User: A tyrosine in a loop between a strand and a helix marks the site on this target, a TusA family sulfurtransferase from Thermoproteota.

Target: MSSDRYSPKVKLDVRGYVCPYPVLMTIKALEGLKPGEVLEVIFDNPPTCENLPPAVKREGHEVISLEDIEPGVWKAMVRKRRL

Starting antibody Fv: VH: QVQLVQSGAEVKKPGSSVKVSCKASGGTFSKYAVGWVRQAPGQGLEWVGSVIPFIDMANYARKFQGRVTITADKSSNIAYMELTSLRFEDTAVYYCARGRRPIGTYIIARDLFPMDVWGQGTTVTVSS VL: QSALTQPPSASGSPGQSVTISCTGTYNDVGRFGYVSWYQQHAGKVPKLMIFEDSKRPSGVPDRFSGSKSGNTASLTVSGLQAEDEADYYCSSLIRGTMILVFGGGTKLTVL

Modelled complex:
């Protein structure tokens, strides 16, 4: 419901990848977005739940949500910084 | 139907360099991964490296680090592989290949590495 | 020296099944590997037969199947035909990297 309110500009599926590549690919995808655009990231590497939010915030971006979508699979919604 | 057409055979001396080109016709390289694979006479396939437009960087097999540069010219639909400090052991057929799926608004990272469309190969012979 | 080990050869009679193995040295193929299989006839360019461990590209017959158990991937060719005689290569990422590697190749002979 609330996750459906955001229409992502890009969807990135990095399932099967381990650290550091889910976070690296997320940051690279955000670099290609315009301010305020939203990235959807799907991953299945559990440490990425801990590592992705701080890395994204350190770059100035906003983590809109991070939720389980099925066992062992997560979805993050990230907004490109507006500056 | 996309085809990859590579530059012609090269004969090179040890210590020199070679630059092999790979042009897409009937389609494009734009937003696809491009890989380079070689095969020495009577030997198996060996990955040299790939360029992935999404990441804006090339990745190379460890044994080629420092000697290979892989680039793609988006405007001309040509990819290049340059190998320097050539040795006799670099004698091989060099293939370019394109990934299965273009980078778009839905990026599936696991689809970047399988190589679906292959060039005809370029024979590079290193001899004195 | 390859991180992926394949038997150098395999053989079968027409109509039978042959399985070609691809074993990583340590966790290369396991839960996090992306295994592809390529077919190469003599003098020809490689052809992608399997990607993502078990998926077939369009146009590849369903008698080619891929599977993975533990650190070993397998290509099974059922209903063996004369044209299946070729070299077969597995490939995968080295765990924790963006480095691709090929197995040494398996020469499949149809008896």
């Amino acid at each position: 419901m609330s996750s459906d309110r955001y229409s992502p500009k890009v969807k990135l599926d990095v399932r099967g990848y381990v650290c550091p590549y889910p976070v690296l690919m997320t940051i690279k995808a955000l670099e290609g977005l315009k301010p305020g655009e939203v990235l959807e990231v799907i991953f299945d590497n559990p440490p990425t739940c801990e590592n992705l939010p701080p890395a994204v915030k350190r770059e100035g971006h906003e983590v809109i949500s991070l939720e389980d979508i099925e066992p062992g699979v997560w979805k993050a919604m990230v907004r490109k910084r507006r500056l | 139907q996309v085809q990859l057409v590579q530059s012609g055979a090269e004969v090179k001396k040890p210590g020199s360099s070679v630059k092999v080109s790979c042009k897409a016709s009937g389609g494009t390289f734009s937003k696809y991964a491009v890989g380079w694979v070689r095969q020495a006479p009577g030997q198996g396939l060996e990955w040299v490296g790939s360029v992935i437009p999404f990441i804006d960087m090339a990745n190379y097999a460890r044994k080629f680090q420092g000697r290979v540069t892989i680039t793609a010219d988006k405007s001309s639909n040509i990819a290049y592989m340059e190998l320097t400090s050539l040795r006799f052991e670099d004698t091989a057929v060099y293939y370019c290949a394109r990934g299965r799926r273009p980078i778009g608004t839905y990026i599936i990272a696991r689809d970047l590495f399988p190589m679906d469309v292959w060039g005809q190969g370029t024979t590079v012979t290193v001899s004195s | 020296q390859s991180a992926l080990t394949q038997p150098p050869s395999a053989s079968g009679s027409p109509g039978q099944s042959v399985t070609i193995s691809c074993t990583g040295t340590y966790n290369d193929v396991g839960r996090f590997g992306y295994v592809s299989w390529y077919q190469q006839h003599a003098g020809k360019v490689p052809k992608l037969m399997i990607f993502e461990d078990s998926k077939r590209p369009s146009g590849v017959p369903d008698r080619f199947s891929g599977s993975k158990s533990g650190n070993t991937a397998s290509l099974t060719v059922s209903g063996l035909q004369a044209e299946d005689e070729a070299d077969y290569y597995c490939s995968s990422l080295i765990r924790g990297t963006m480095i691709l590697v090929f197995g040494g190749g398996t020469k499949l002979t149809v008896l």

How do they meet?

Model: Every structure and outcome here is a model's prediction, not a laboratory measurement. With each chain numbered sequentially, that tyrosine is target Y17. Heavy A109 and light M98 lie against it and target M25. Heavy CDR-H3 pairs backbone to backbone with target K11 and D13, while heavy F54 and I55 cover the helix around target K28.

User: What happens with heavy R110->S and light T97->R?

Model: The variant scores below the start. Heavy R110 forms a salt bridge with target D13, which serine cannot replace, and light T97 grazes target Y21. The variant has no reliable pose, so the cause is uncertain.

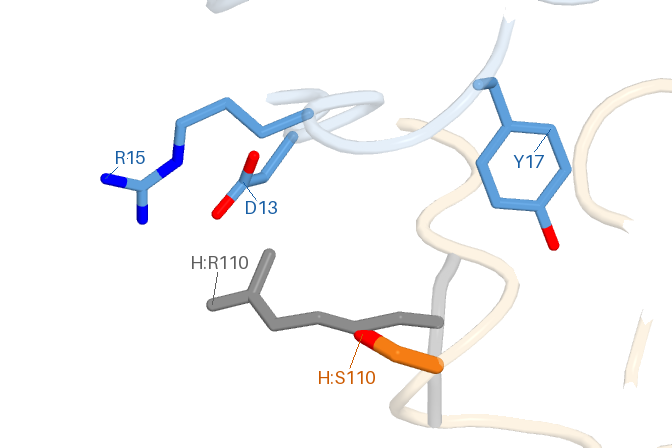
Heavy R110->S on the earlier pose near target D13, R15 and Y17, with the old side chain gray, the new orange and the target blue. In every panel, a dashed line is a polar contact in that particular model; the text goes by what most predictions agree on, which may be fewer bonds.

User: And heavy I55->T, heavy Y106->F and light G96->K?

Model: The calculation strongly disfavors them and cannot place the antibody confidently. The original residues touch target K28, K11 and V18/Y21, respectively. Threonine adds polarity, phenylalanine drops a hydroxyl and lysine adds bulk and charge; any could matter.

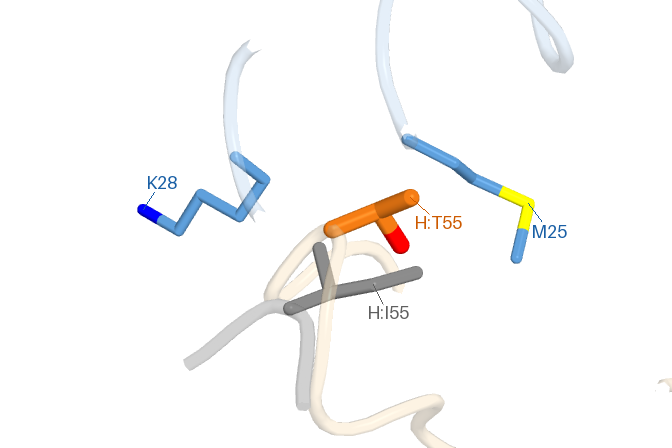
Heavy I55->T with target M25 and K28.

User: What about heavy F54->R with heavy I107->E?

Model: This scores far below the start, with no dependable pose. Heavy F54 rests on target L12, M25 and A29, and heavy I107 on V10 and L12. Charges probably suit these nonpolar surfaces poorly.

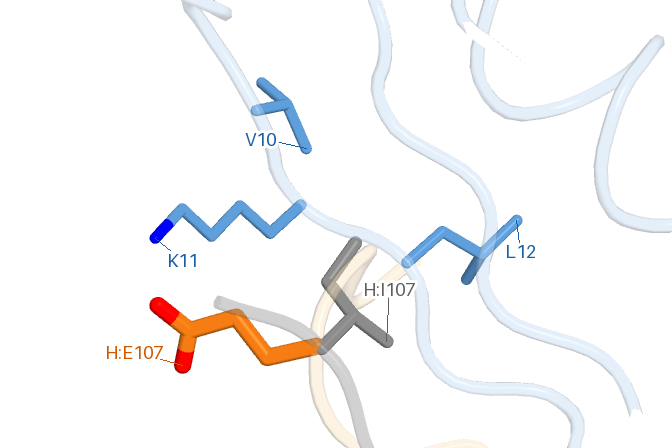
Heavy I107->E with target V10, K11 and L12.

User: How about heavy F54->W with heavy A109->M?

Model: The pair is favored and becomes the current lead. Heavy M109 keeps the backbone bond to target D13 and contact with Y17 and M25, trades V14 for L12, and loses a hydrogen bond to Y17. Heavy W54 retains only target A29, so methionine may be filling nonpolar space that phenylalanine covered. Heavy I108 gains contact with target D13, heavy N59 with Y21 and light F32 with D44, while heavy R110 loses its salt bridge. Neither substitution can take sole credit.

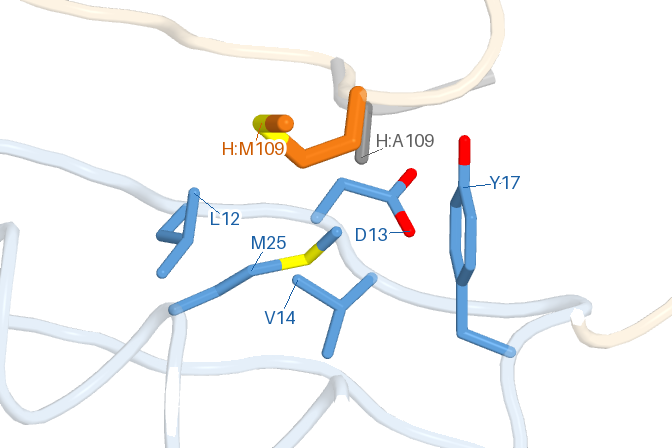
Heavy A109->M with target L12, D13, V14, Y17 and M25.

User: Heavy I55->V with heavy R110->G?

Model: That falls far below the current lead, and its placement is unresolved. Valine shortens the side chain against target K28, and glycine removes the one now hydrogen-bonding to target R15's backbone. Either loss could contribute.

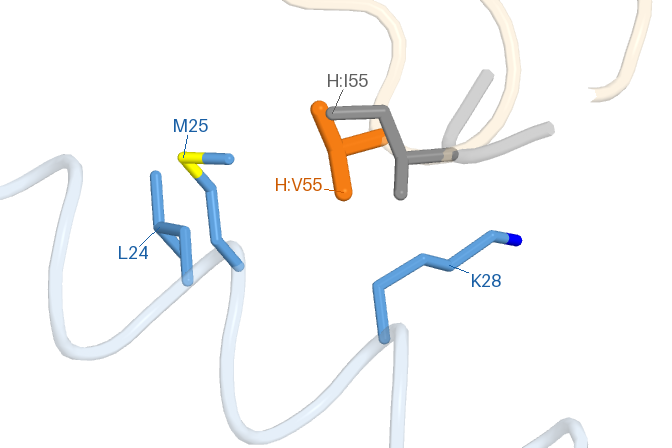
Heavy I55->V with target L24, M25 and K28.

User: What do heavy I52->L and heavy T105->S do?

Model: They are heavily disfavored, leaving no trustworthy pose. Heavy I52 has no stable target contact, and heavy T105 bonds to target K11 through backbone atoms that serine shares, so the contacts offer little explanation.

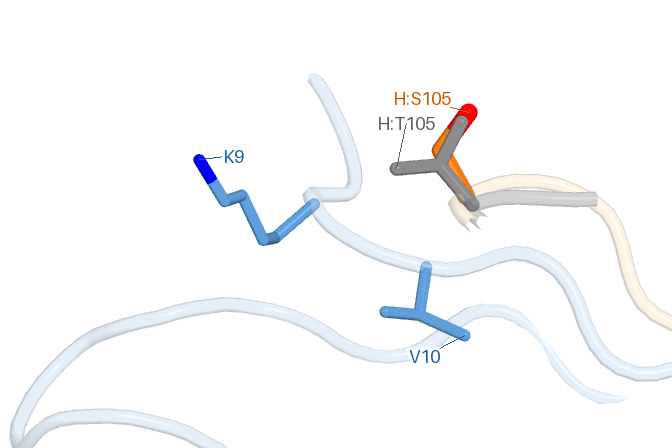
Heavy T105->S with target K9 and V10.

User: And heavy Y106->V, light R31->Y and light F32->Y?

Model: This variant scores far above the current lead and replaces it. Where light R31 had no lasting contact, Y31 lies against target R15 and G16 and hydrogen-bonds to G16's backbone and to D44. Light Y32 gives up D44, heavy V106 only brushes target K11, and heavy R110 regains its salt bridge. Light Y31 plausibly helps, though the substitutions are not separated.

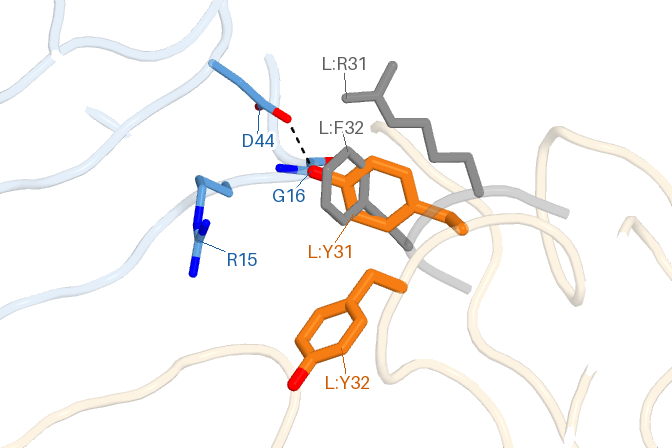
Light R31->Y and F32->Y with target R15, G16 and D44.

User: What about heavy I52->L alone?

Model: It is strongly disfavored. Neither side chain steadily touches the target, but heavy W54 loses its backbone hydrogen bond to target K28 and its contact with A29. Isoleucine's branching may support the shape of CDR-H2.

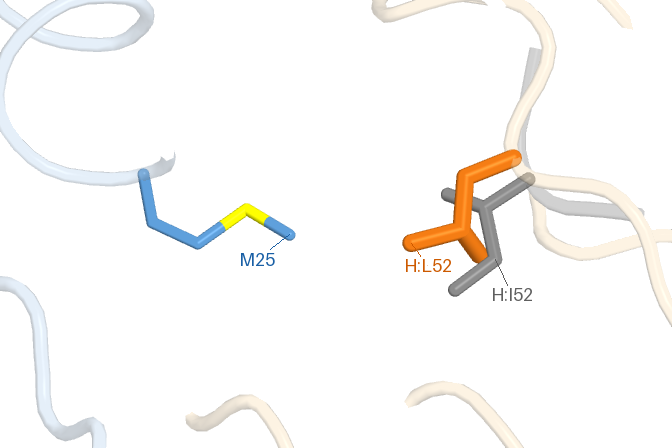
Heavy I52->L with target M25.

User: And heavy R100->D?

Model: The calculation strongly favors it, making this the current lead. The contacts do not explain why: neither residue engages the target, and heavy W54 even loses its hydrogen bond to target K28. Reversing the charge might settle the arginine-rich CDR-H3.

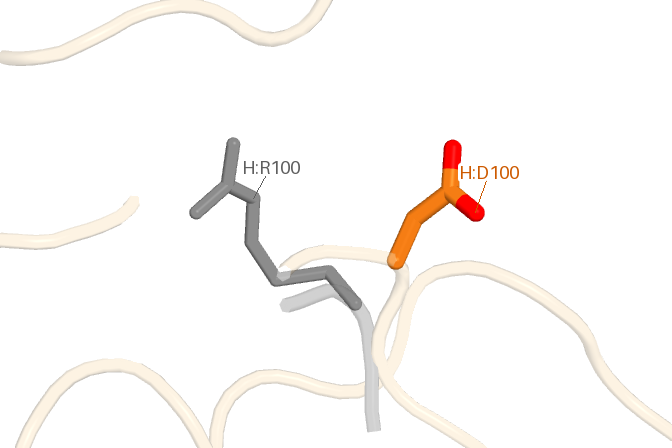
Heavy R100->D, with no target residue close enough to draw.

User: How do heavy F113->Q and light Y31->F fare?

Model: They score far below the current lead. Light F31 still covers target R15 and G16 but, lacking the hydroxyl, loses the hydrogen bonds to G16 and D44. That may be costly, although heavy Q113 also gives up a faint contact with target Y17.

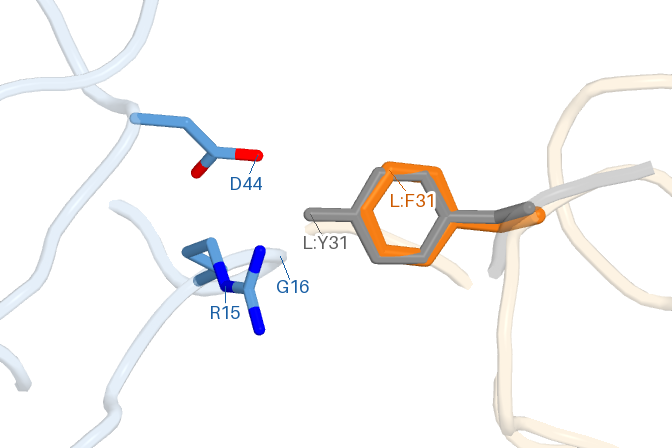
Light Y31->F with target R15, G16 and D44.

User: Heavy I108->R with light G96->W?

Model: The pair is heavily disfavored, and no convincing pose emerges. In the current lead, heavy I108 leans on target D13 and light G96 makes a backbone bond with target G16. Tryptophan may crowd that close approach, and arginine's potential to pair with D13 brings no rescue.

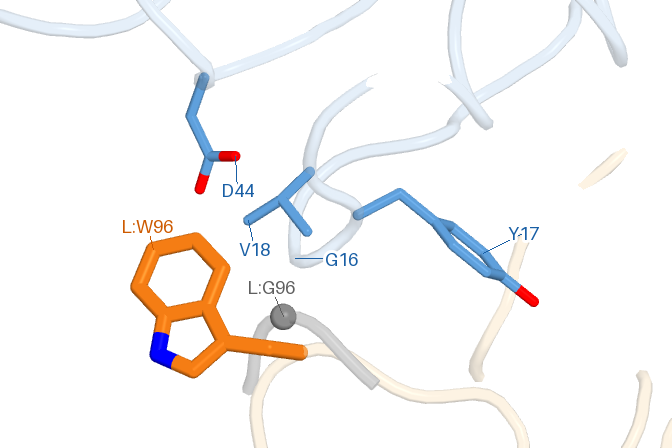
Light G96->W with target G16, Y17, V18 and D44.

User: What about heavy I55->V, heavy I107->L and light Y34->Q?

Model: Together they score far below the current lead. Heavy V55 keeps target M25 and K28 but loses L24, and heavy L107 loses target V10. Light Q34 drops faint contacts with target R15 and G16, and light Y31 slips off R15. The cost may be shared.

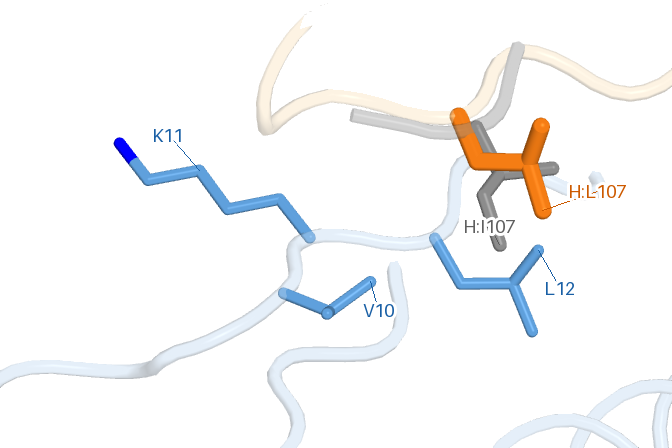
Heavy I107->L with target V10, K11 and L12.

User: And heavy I55->L, light Y31->H and light R95->Y?

Model: This variant is disfavored. Heavy L55 misses target L24, and light H31 holds none of the tyrosine's contacts. Light Y95 keeps target G16 and adds V18 but forfeits arginine's salt bridge to D44. Losing these polar links to D44 is a plausible cause.

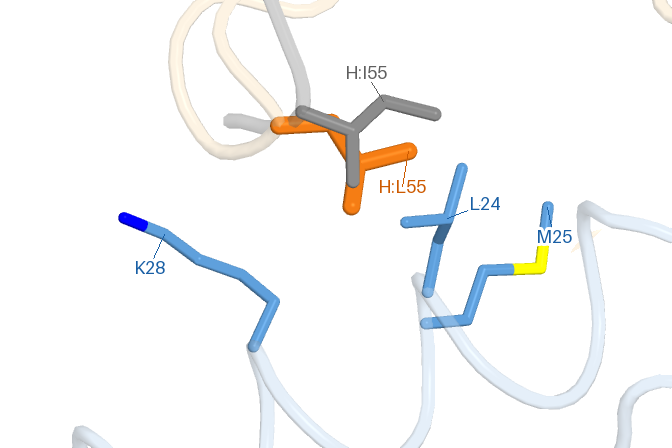
Heavy I55->L with target L24, M25 and K28.

User: What does heavy I107->L do by itself?

Model: It scores far below the current lead. The backbone bonds to target K11 and D13 survive, as does contact with L12, but V10 is lost. Isoleucine branches nearer the backbone, which probably suits both strand pairing and the reach to V10.

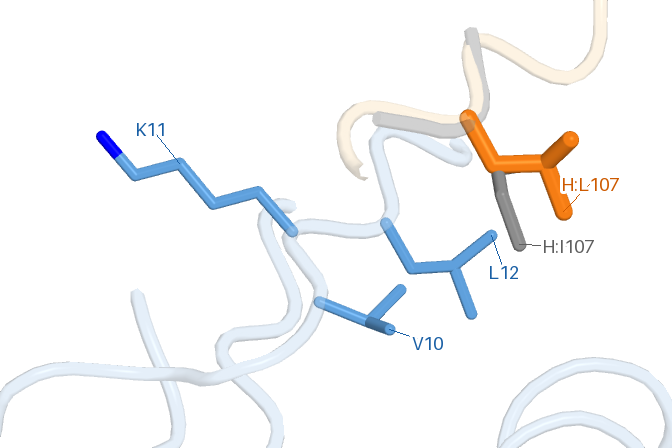
Heavy I107->L with target V10, K11 and L12.

User: And the reversion heavy W54->F?

Model: The calculation disfavors it. Tryptophan spans target K28 and A29, whereas phenylalanine reaches only A29. The larger ring appears useful in this background, perhaps by covering the lysine's nonpolar stem.

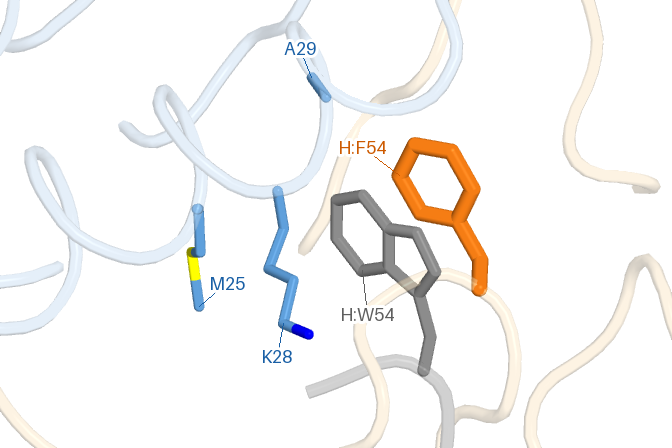
Heavy W54->F with target M25, K28 and A29.

User: How about heavy V106->A, heavy F113->L and light G96->R?

Model: They land far below the current lead. Heavy A106 sits against target K11 and heavy L113 still skims Y17, but light R96 exchanges the backbone bond to target G16 for glancing contacts with V18 and Y21. Heavy T105 also loses its bond to K11. Replacing glycine may shift the whole fit, though it is not tested alone.

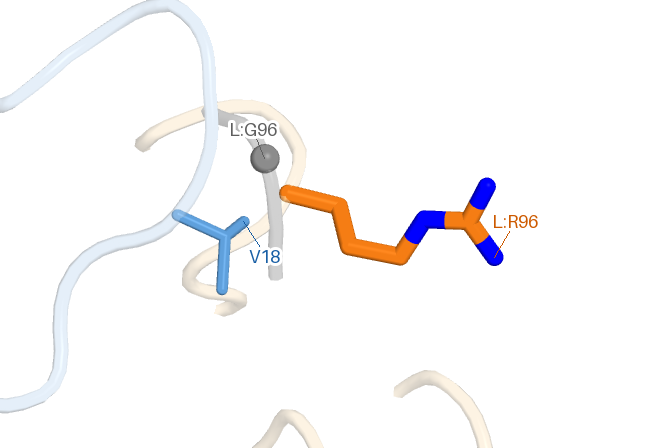
Light G96->R near target V18, with the old binder laid onto the new pose.

User: And light T97->R alone?

Model: It is strongly disfavored. Threonine grazes target Y17, and arginine adds only a weak touch on Y21. Meanwhile light Y31 loses target R15 and its bond to G16, and heavy W54 leaves K28, suggesting that the long side chain disturbs neighboring loops.

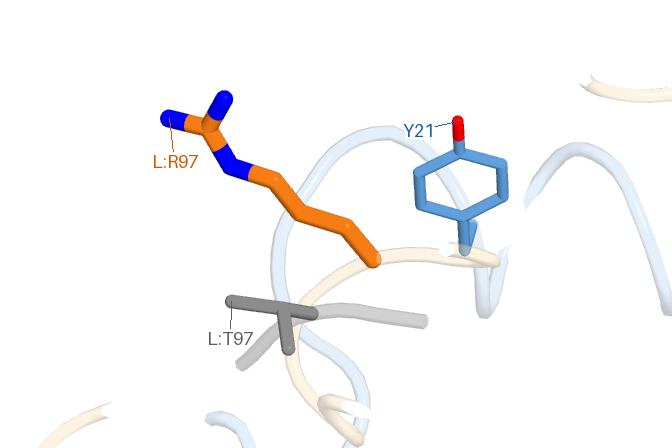
Light T97->R with target Y21.

User: Which design comes out best?

Model: The variant carrying heavy F54->W, R100->D, Y106->V and A109->M with light R31->Y and F32->Y. It scores far above the start, with a confidently predicted interface.

Final sequence: VH: QVQLVQSGAEVKKPGSSVKVSCKASGGTFSKYAVGWVRQAPGQGLEWVGSVIPWIDMANYARKFQGRVTITADKSSNIAYMELTSLRFEDTAVYYCARGDRPIGTVIIMRDLFPMDVWGQGTTVTVSS VL: QSALTQPPSASGSPGQSVTISCTGTYNDVGYYGYVSWYQQHAGKVPKLMIFEDSKRPSGVPDRFSGSKSGNTASLTVSGLQAEDEADYYCSSLIRGTMILVFGGGTKLTVL

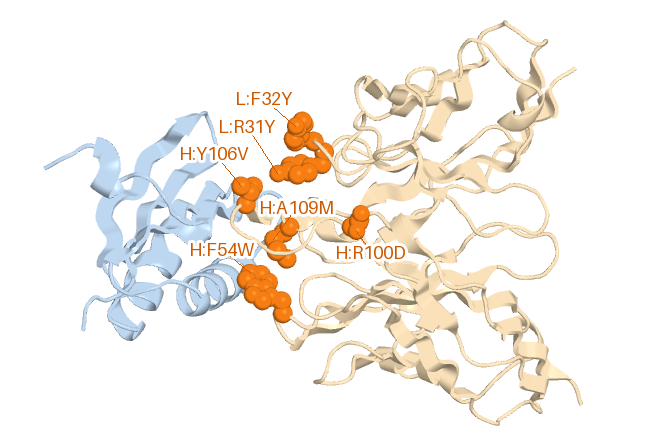
The final complex, with the target pale blue, the binder pale orange and side chains that differ from the start as orange spheres.

User: So what does this target want?

Model: The predictions favor a CDR-H3 whose heavy T105, I107 and M109 pair with the backbone of target K11 and D13, with isoleucine reaching V10 and heavy R110 countering D13's charge. The helix and Y17 suit nonpolar side chains: heavy W54, I55, M57 and M109, and light M98. Around target G16 and D44, the best design uses light Y31's ring and hydroxyl, light R95's positive charge and light G96's small size, though their separate contributions are inferred. Away from the target, heavy I52 and D100 are preferred.

Avoid leucine at heavy 52 or 107 and arginine at light 97, each disfavored alone. Combined substitutions also warn against bulk at light 96, charges on the nonpolar patch and removing heavy R110.